The target is a UPF0158 family protein from Virgibacillus, and the binder is a 67-residue minibinder.

Target sequence: MSKIVKLSDLIDALDFHLDESLVFLNKETGEIVHVLKQYLCMVEDGEDDRNLLPWEKEVFKIAEDIVDHEENYVGINTRFEVNDYDIMEDFCLAVKNSQVQEQLLSAIRGKGAFRRFKDRIEFFDIEEEWYDYRYHRLKEIAINFCEKNELDYVNQ
Starting binder sequence: SPPNPFAMNLREAIEVLIEILEAGEEVAKYDTSGFSKSAQRIFQLIMGLNYSAEEKLEKLKKIKAKL

Here is the predicted structure of the unmutated complex.
């Protein structure tokens, strides 16, 4: 019935990375689902939810559905889909002020690039421009993901 | 239409989680009903981690630094 992906939910999933969790899209509902690997492992090992707190049992049911109905879900490899360094470098290259651009490009060389980049965009007062740019790049990734998987989406 | 100005609730949710954990409060009892669906899911994920409050803080601070 409702097979429409809300882009805002997918963008948020792409913007948040937690190694302990996996992200799936439910093709039957269009919903983005986050689940801890520990619950998926429990289900696959045949464990039940009797020792879980009441709120944990709700997320355990989600893990059960993923394992029992794998065909209904598409995994989203958020670390593969989002190259944070490339996005940051592209932003730097798009800055029109040549002195600002040179300092930003210099800041992103070598270890600690993201921290120095954040310091420089704060110093130059272009943080809002950066967050808008990143949002649009994540939106492009989300749209491409939906189109590759033949999923309908809305810009909500 | 542009994203909701509060759509960056991810940053706000992470900051609130850090504050809750630094105060020694229980994350599971915090009322997130006013936050976006994504922020509520992030609270759920952090609550479910089998980590100490200190370990959760370290992880959240790393995530915040990236954002």
């Amino acid at each position: 019935m409702s097979k429409i992906v809300k882009l805002s939910d997918l963008i948020d999933a792409l913007d948040f990375h937690l190694d302990e969790s996996l992200v799936f899209l439910n093709k039957e509902t269009g919903e983005i689902v986050h689940v801890l690997k520990q619950y998926l492992c429990m289900v696959e090992d045949g464990e039940d939810d009797r020792n879980l707190l009441p709120w944990e049992k709700e997320v355990f049911k989600i893990a059960e559905d993923i394992v029992d109905h794998e065909e209904n879900y598409v995994g989203i490899n958020t670390r593969f889909e989002v190259n944070d360094y490339d996005i940051m470098e592209d932003f730097c290259l798009a800055v029109k002020n040549s002195q600002v651009q040179e300092q930003l490009l210099s800041a992103i060389r070598g270890k600690g690039a993201f921290r120095r980049f954040k310091d420089r965009i704060e110093f130059f007062d272009i943080e809002e421009e950066w967050y808008d740019y990143r949002y649009h790049r994540l939106k492009e990734i989300a749209i491409n993901f939906c189109e590759k998987n033949e999923l309908d989406y809305v810009n909500q | 239409s542009p994203p909701n100005p509060f759509a960056m609730n991810l940053r706000e949710a992470i900051e609130v989680l850090i504050e809750i954990l630094e105060a020694g409060e229980e994350v599971a009892k915090y009322d997130t009903s006013g936050f976006s669906k994504s922020a509520q899911r992030i609270f759920q994920l952090i609550m479910g981690l089998n980590y100490s409050a200190e370990e959760k803080l370290e992880k959240l601070k790393k995530i915040k630094a990236k954002l």

Structures and outcomes here are computed, not measured: the effect of each edit is read from how a structure prediction model scores the interface.

The first design carries P5K, which puts a long, positively charged side chain in place of proline in the loop ahead of the binder's first helix. It ranks level with the parent sequence, which stays as it is. Neither P5 nor K5 holds a steady contact with the target, so this position probably has little direct say in predicted binding. The one change is elsewhere, where the binder's L10 no longer packs against the target's D15.

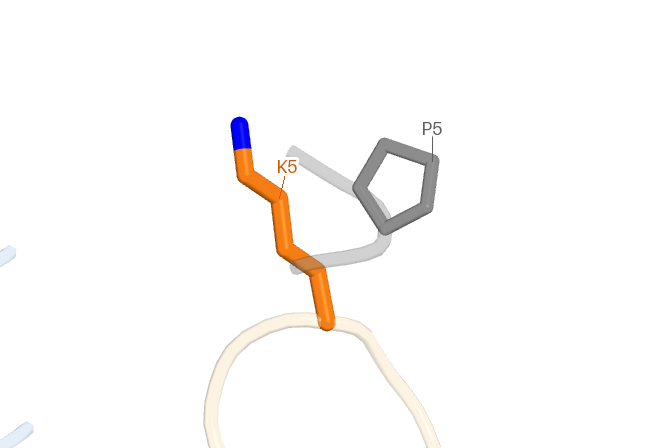
Close-up of P5K, with the old side chain in gray and the new one in orange; no target residue (blue) is close enough to be drawn. In every panel, a dashed line is a polar contact in that particular model; a bond that most other predictions lack is treated as absent in the text.

The next design combines S1D/K66I/L67R, one edit at the start of the chain and two at its end. By the model it is as likely to bind as the parent sequence, and none of the three is kept. Position 1 touches nothing before or after. K66, in the third helix, gives up its salt bridge with the target's D84, and I66 only packs there. R67 gains a salt bridge with D15, where L67 had only packed. One charge pair lost and another gained may roughly cancel, though the edits were not separated.

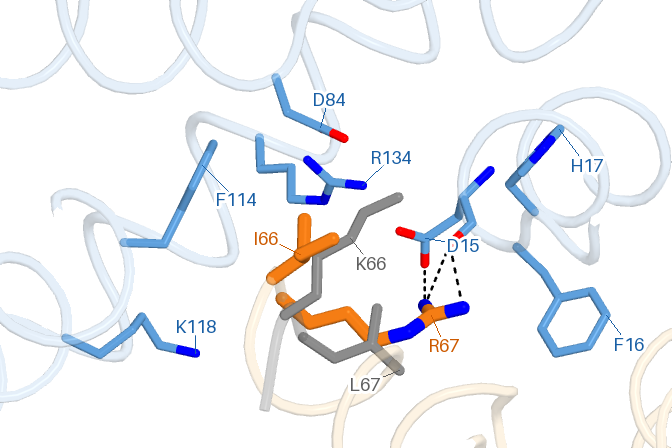
Close-up of L67R and K66I, with target residues D15, F16, H17, D84, F114, K118 and R134.

Q44S shortens a polar side chain in the second helix, near the target's W55, E58 and V59. This design ranks higher, and S44 joins the parent sequence. The local contacts don't explain it: Q44 brushes all three target residues, while S44 grazes only W55. The predicted pose also shifts, and the binder's R41 now hydrogen-bonds to H34, L49 packs on L36, and the backbone of N50 reaches Q38. Whether these bring the gain is unclear.

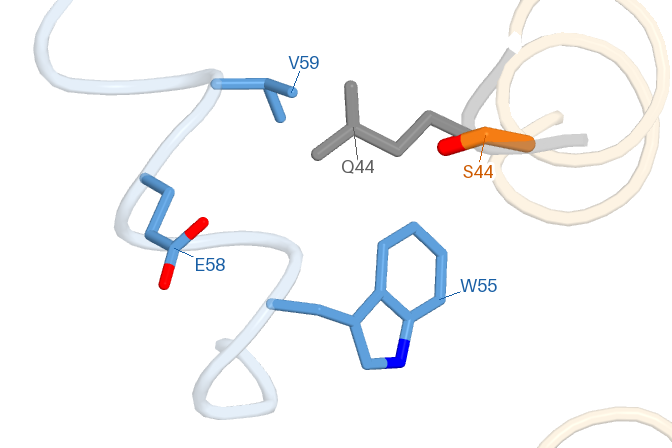
Close-up of Q44S, with target residues W55, E58 and V59.

A28Q swaps a small alanine for a longer polar side chain in the loop between the first two helices. The design comes out even with the parent sequence, so A28 stays. The alanine has no steady partner, whereas Q28 lies against the target's W55, and F6 of the binder newly packs on D15. These added contacts bring no predicted benefit, perhaps because they are peripheral to the interface.

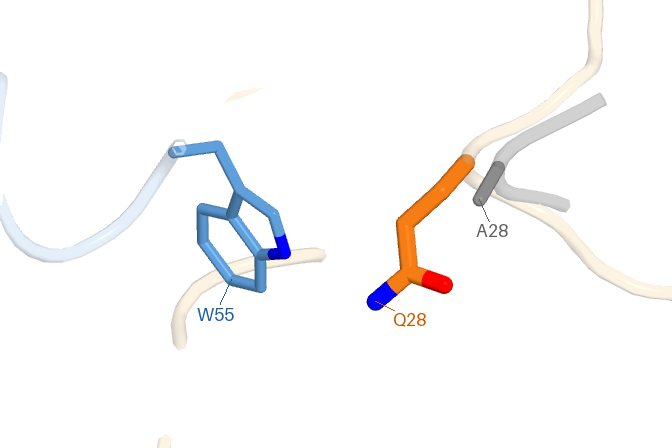
Close-up of A28Q, with target residue W55.

M47K, in the second helix, replaces a flexible nonpolar side chain with a flexible charged one. The ranking doesn't move, and M47 remains. M47 touches the target's W55 only lightly, and K47 packs on it more firmly. A long side chain of either kind can lie along a tryptophan, which may be why the model has no preference. Small rearrangements at the binder's L10, L49, N50 and K59 go with the edit.

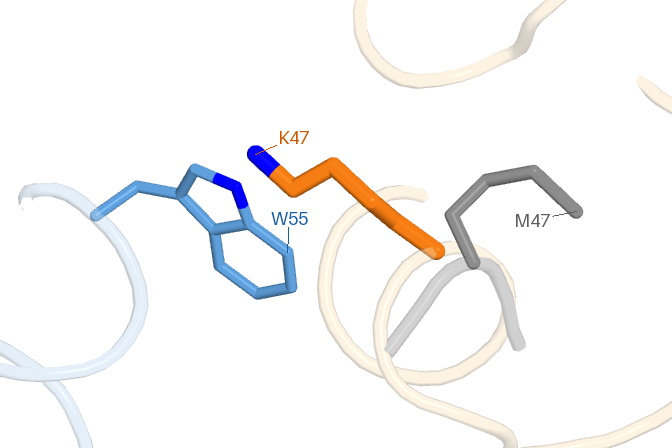
Close-up of M47K, with target residue W55.

R41K keeps the positive charge in the second helix but changes the group that carries it. This design ranks lower than the parent sequence, and R41 stays. The arginine's side chain hydrogen-bonds to the target's H34 and to the backbone of D12, and it packs on H34. K41 keeps a single hydrogen bond, to the backbone of I32. Charge alone seems not to replace the arginine's broader set of contacts, though the whole pose shifts as well.

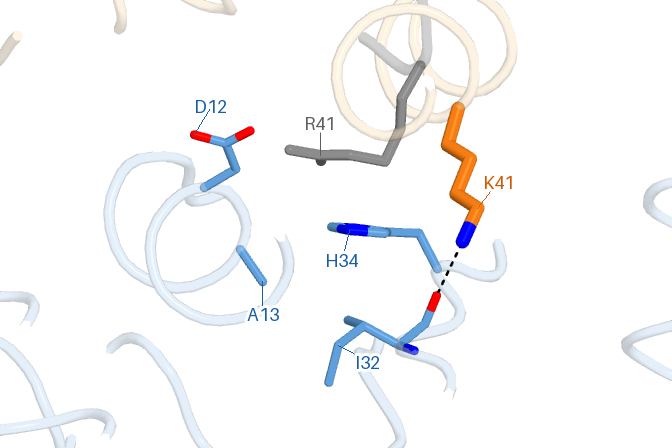
Close-up of R41K, with target residues D12, A13, I32 and H34.

L67D puts a negative charge at the binder's last residue. The model rates the design less likely to bind, and L67 is retained. D67 sits close to the target's D15, a residue of like charge, and that repulsion is a plausible cost. A new salt bridge with R134 doesn't make up for it. The backbone at position 67 still hydrogen-bonds to K118 but loses Y131, and contacts around R41 rearrange.

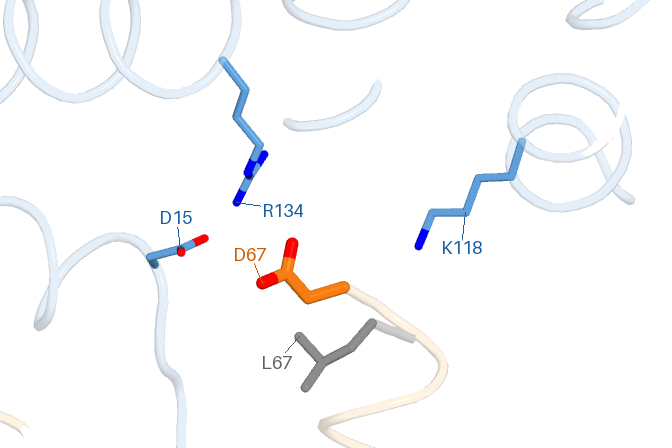
Close-up of L67D, with target residues D15, K118 and R134.

K59A, in the third helix, cuts a long charged side chain back to a methyl group. This design falls far below the parent sequence, which keeps K59. The lysine forms a salt bridge with the target's E20. Alanine can't, and the model no longer settles on a confident placement of the binder. The loss of that charge pair is the likeliest reason.

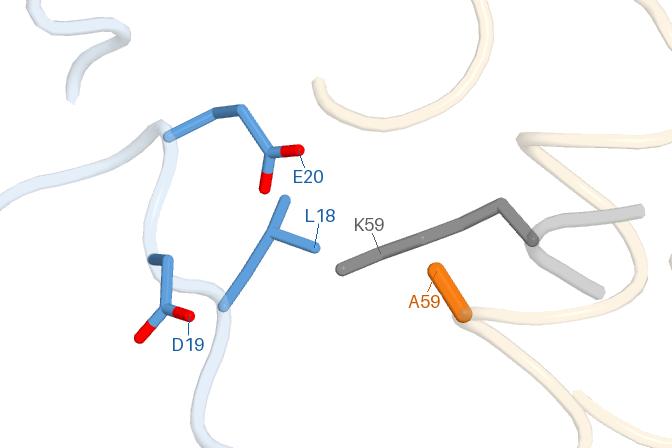
Close-up of K59A, with target residues L18, D19 and E20.

Y51M works on the same target residue from the loop between the second and third helices. The design ranks lower, so Y51 stays. The tyrosine both hydrogen-bonds to E20 and packs on it, but methionine only packs. A nonpolar side chain can't offer the hydroxyl's hydrogen bond, which probably matters beside a charged glutamate. R41 also turns from H34 to a salt bridge with the target's D9, so the effect may not be purely local.

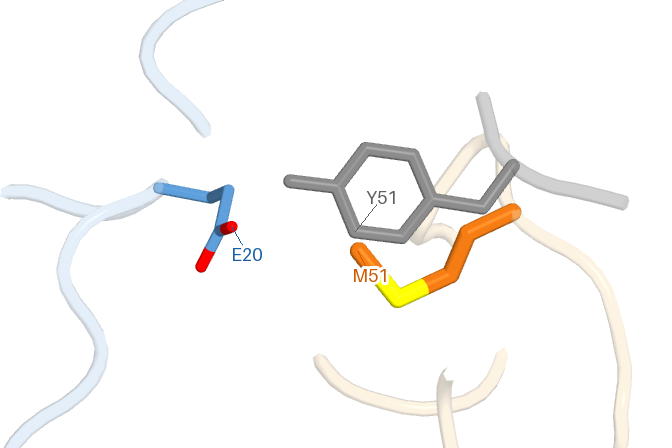
Close-up of Y51M, with target residue E20.

I63M, in the third helix, trades one nonpolar side chain for a longer, more flexible one. Predicted binding is unchanged, and I63 is kept. Both residues pack on the target's F16, so the greasy contact there appears to tolerate either shape. Small gains elsewhere, A28 on W55 and K59 on L18, don't alter the ranking.

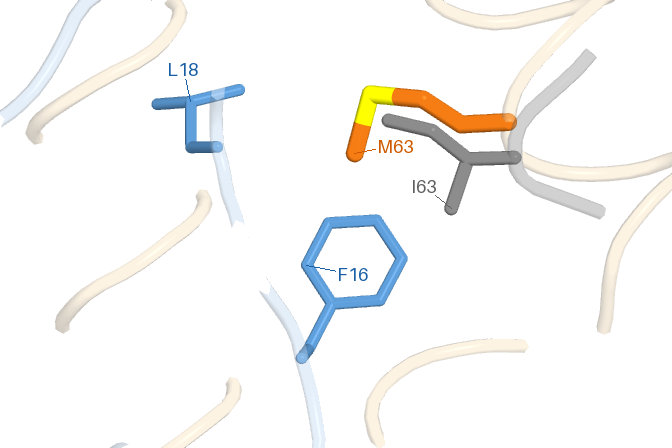
Close-up of I63M, with target residues F16 and L18.

R41Y/L45V changes two residues one helical turn apart in the second helix. The design ranks higher, and both edits enter the parent sequence. Y41 hydrogen-bonds to the target's E31 and packs on E31, V33, H34 and I62, where R41 had relied on H34 and the backbone of D12. V45, though smaller than leucine, still packs on L18, H34 and L36, and adds F16 and V35. The aromatic ring at 41 suits this mixed surface, but the pair alone can't show which edit brings the gain.

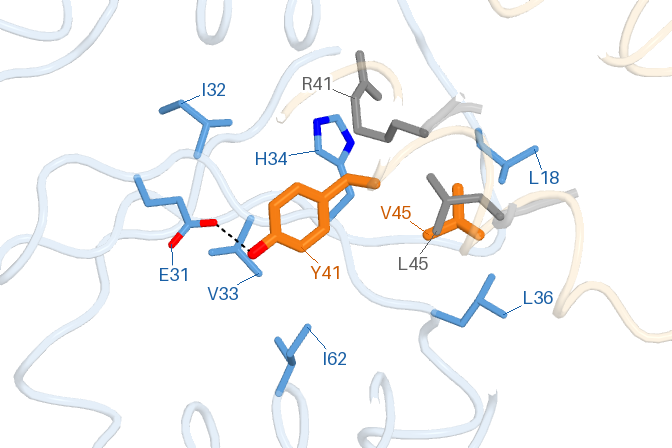
Close-up of L45V and R41Y, with target residues L18, E31, I32, V33, H34, L36 and I62.

A65S adds a hydroxyl near the end of the third helix. By the model it makes no difference, and A65 stays. In both versions the contact is a hydrogen bond from the binder's backbone to the target's K118. Since the side chain isn't part of it, a small change there would be expected to matter little.

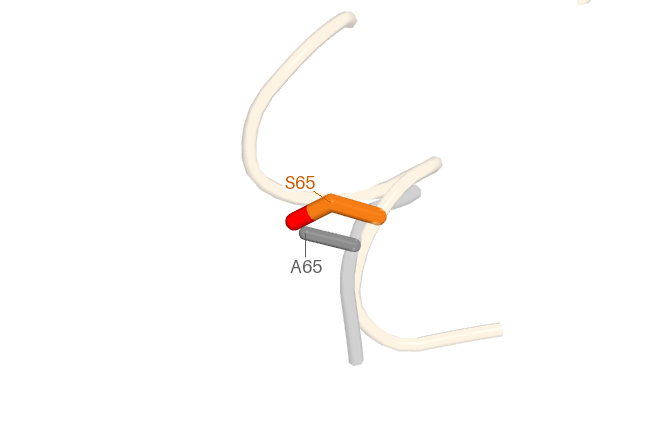
Close-up of A65S; no target residue is close enough to be drawn.

S38K puts a long, positively charged side chain in the second helix, facing the target's D9 and D12. The design ranks far lower, and S38 is kept. The serine hydrogen-bonds to D12 and packs on both aspartates. With lysine the model finds no pose it trusts, so there are no contacts to compare. Opposite charge evidently isn't enough here; the lysine's bulk may be what the site can't take.

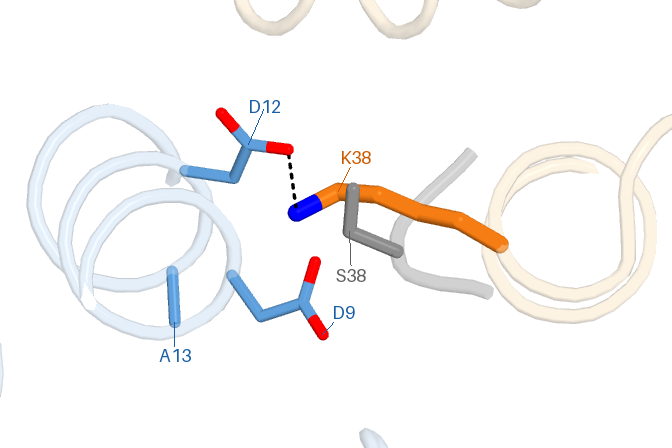
Close-up of S38K, with target residues D9, D12 and A13.

V45L restores the leucine at position 45 while Y41 stays in place. This design ranks above the parent sequence, and L45 is carried forward. The leucine gives up valine's contact with the target's F16 but gains S21, and keeps L18, H34, V35 and L36. I14, in the first helix, now packs on F16. The larger nonpolar side chain probably fills this patch better. With L45 back, the gain over the earlier R41 parent can be credited to R41Y, and L45V was holding it back.

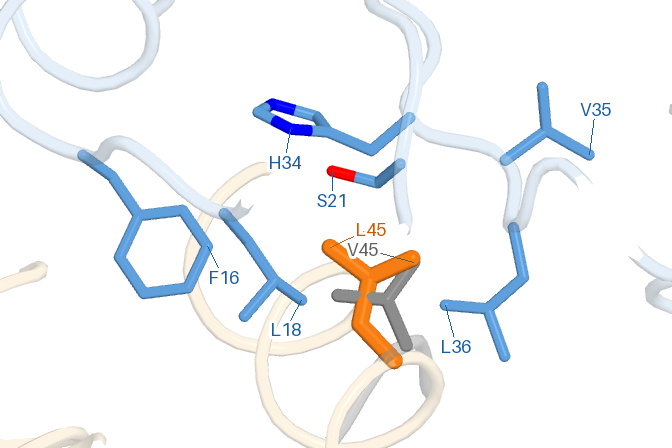
Close-up of V45L, with target residues F16, L18, S21, H34, V35 and L36.

S44F places a large aromatic ring where the small serine now sits in the second helix. The two versions rank alike, and S44 remains. The serine only grazes the target's W55 and V59, while F44 packs properly on V59. That extra nonpolar contact earns nothing in the prediction, and the contacts don't say why.

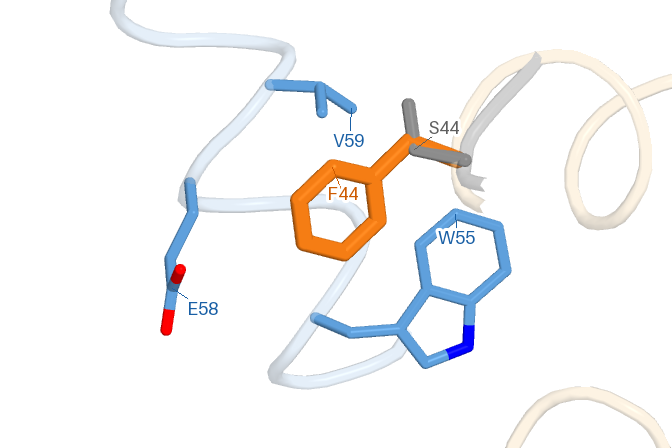
Close-up of S44F, with target residues W55, E58 and V59.

P5K/A28Q/A39L brings back two edits already seen singly and adds a larger nonpolar side chain in the second helix. The design ranks higher, and all three edits join the parent sequence. K5 still has no steady partner, Q28 touches the target's W55 as lightly as A28 did, and L39 just grazes D12. Elsewhere, R11 gains a hydrogen bond to Y131 and S38 packs on D9. P5K and A28Q were each neutral in earlier parents, so A39L or the combination may matter, but no design isolates it.

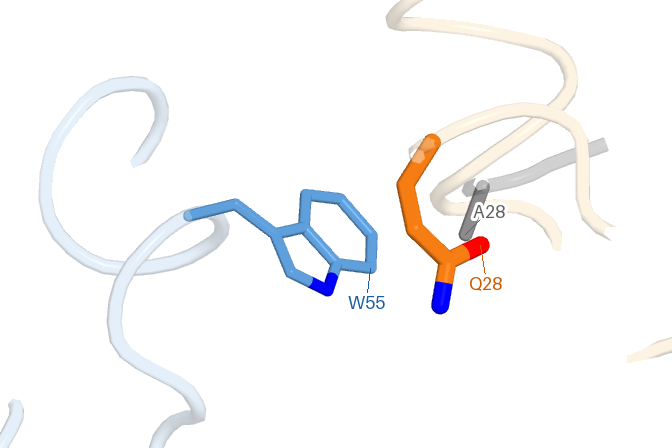
Close-up of A28Q, with target residue W55.

Y41R returns arginine to position 41 in the second helix. It ranks far below the parent sequence, and Y41 stays. R41 forms a salt bridge with the target's E31, hydrogen-bonds to the backbone of I32 and packs on V33, but it loses the tyrosine's packing on H34. The new charge pair doesn't compensate, which suggests that the aromatic packing counts for more here. R11's hydrogen bond to Y131 and I14's contact with F16 disappear too.

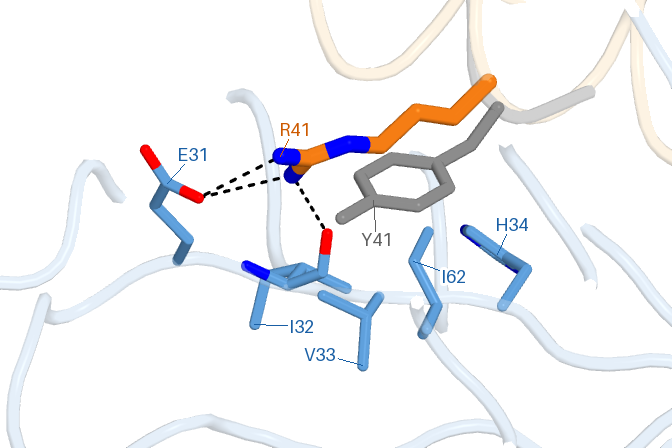
Close-up of Y41R, with target residues E31, I32, V33, H34 and I62.

S38H/G48M/L67Y enlarges three contact positions at once, two in the second helix and one at the chain's end. The model rates this design far less likely to bind, and none of the edits is kept. H38 actually touches more of the target than S38 does, adding A13, I32 and H34. M48 packs on L36 and V59, but the hydrogen bond from the backbone of G48 to Q38 is gone. Y67 still packs on D15, while its backbone bonds to W130 instead of K118. Added bulk may disturb a close fit, but which edit does the harm can't be told.

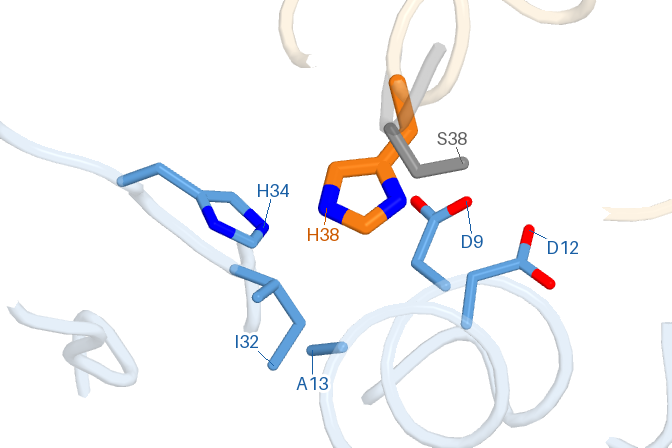
Close-up of S38H, with target residues D9, D12, A13, I32 and H34.

The best design is therefore the parent sequence as it stood after P5K/A28Q/A39L. It differs from the start by P5K, A28Q, A39L, R41Y and Q44S, and ranks far higher by the model.

Final binder sequence: SPPNKFAMNLREAIEVLIEILEAGEEVQKYDTSGFSKSLQYIFSLIMGLNYSAEEKLEKLKKIKAKL

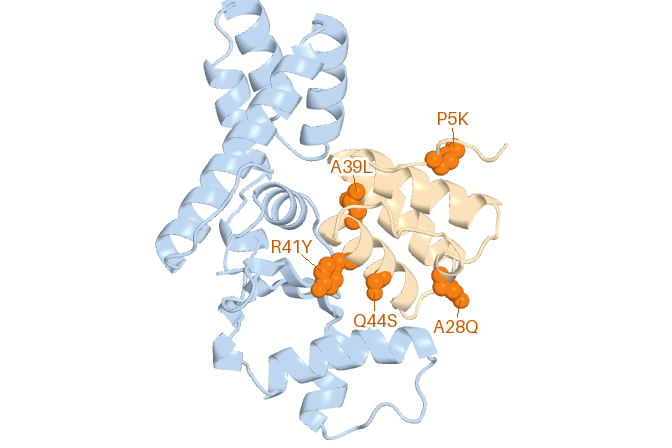
The whole final complex, with the target in pale blue, the binder in pale orange and the side chains that differ from the start as orange spheres.

What the predictions favor for this target is a binder whose second helix carries much of the interface. Position 41 wants a tyrosine, which can pack on the target's H34 and V33 and hydrogen-bond to E31; arginine ranks lower, and lysine ranked lower still when tried against arginine. Position 45 wants a leucine against L18, V35 and L36, with valine a weaker substitute. Position 38 wants a small, polar serine beside D9 and D12. Lysine there is strongly disfavored, and histidine appeared only in a failing combination.

The target's E20 wants two partners: a positive charge from K59 and a tyrosine at 51 that can hydrogen-bond as well as pack. Removing the lysine costs far more than replacing the tyrosine with methionine. Around F16 the need is for nonpolar side chains, and at position 63 isoleucine and methionine serve equally well. At position 67, near D15, a negative charge is best avoided; arginine was tolerated among other edits, while tyrosine's effect is unresolved. Glycine at 48 lets the backbone reach Q38, and enlarging it is a risk, though not one tested alone.

Positions 28, 47 and 65 accept the single changes tried, as position 5 does. At 44, serine is preferred to glutamine, and phenylalanine adds nothing. Across these designs, extra contacts alone are a poor guide: what the predictions reward is the right size and chemistry at positions 38, 41, 45, 51 and 59.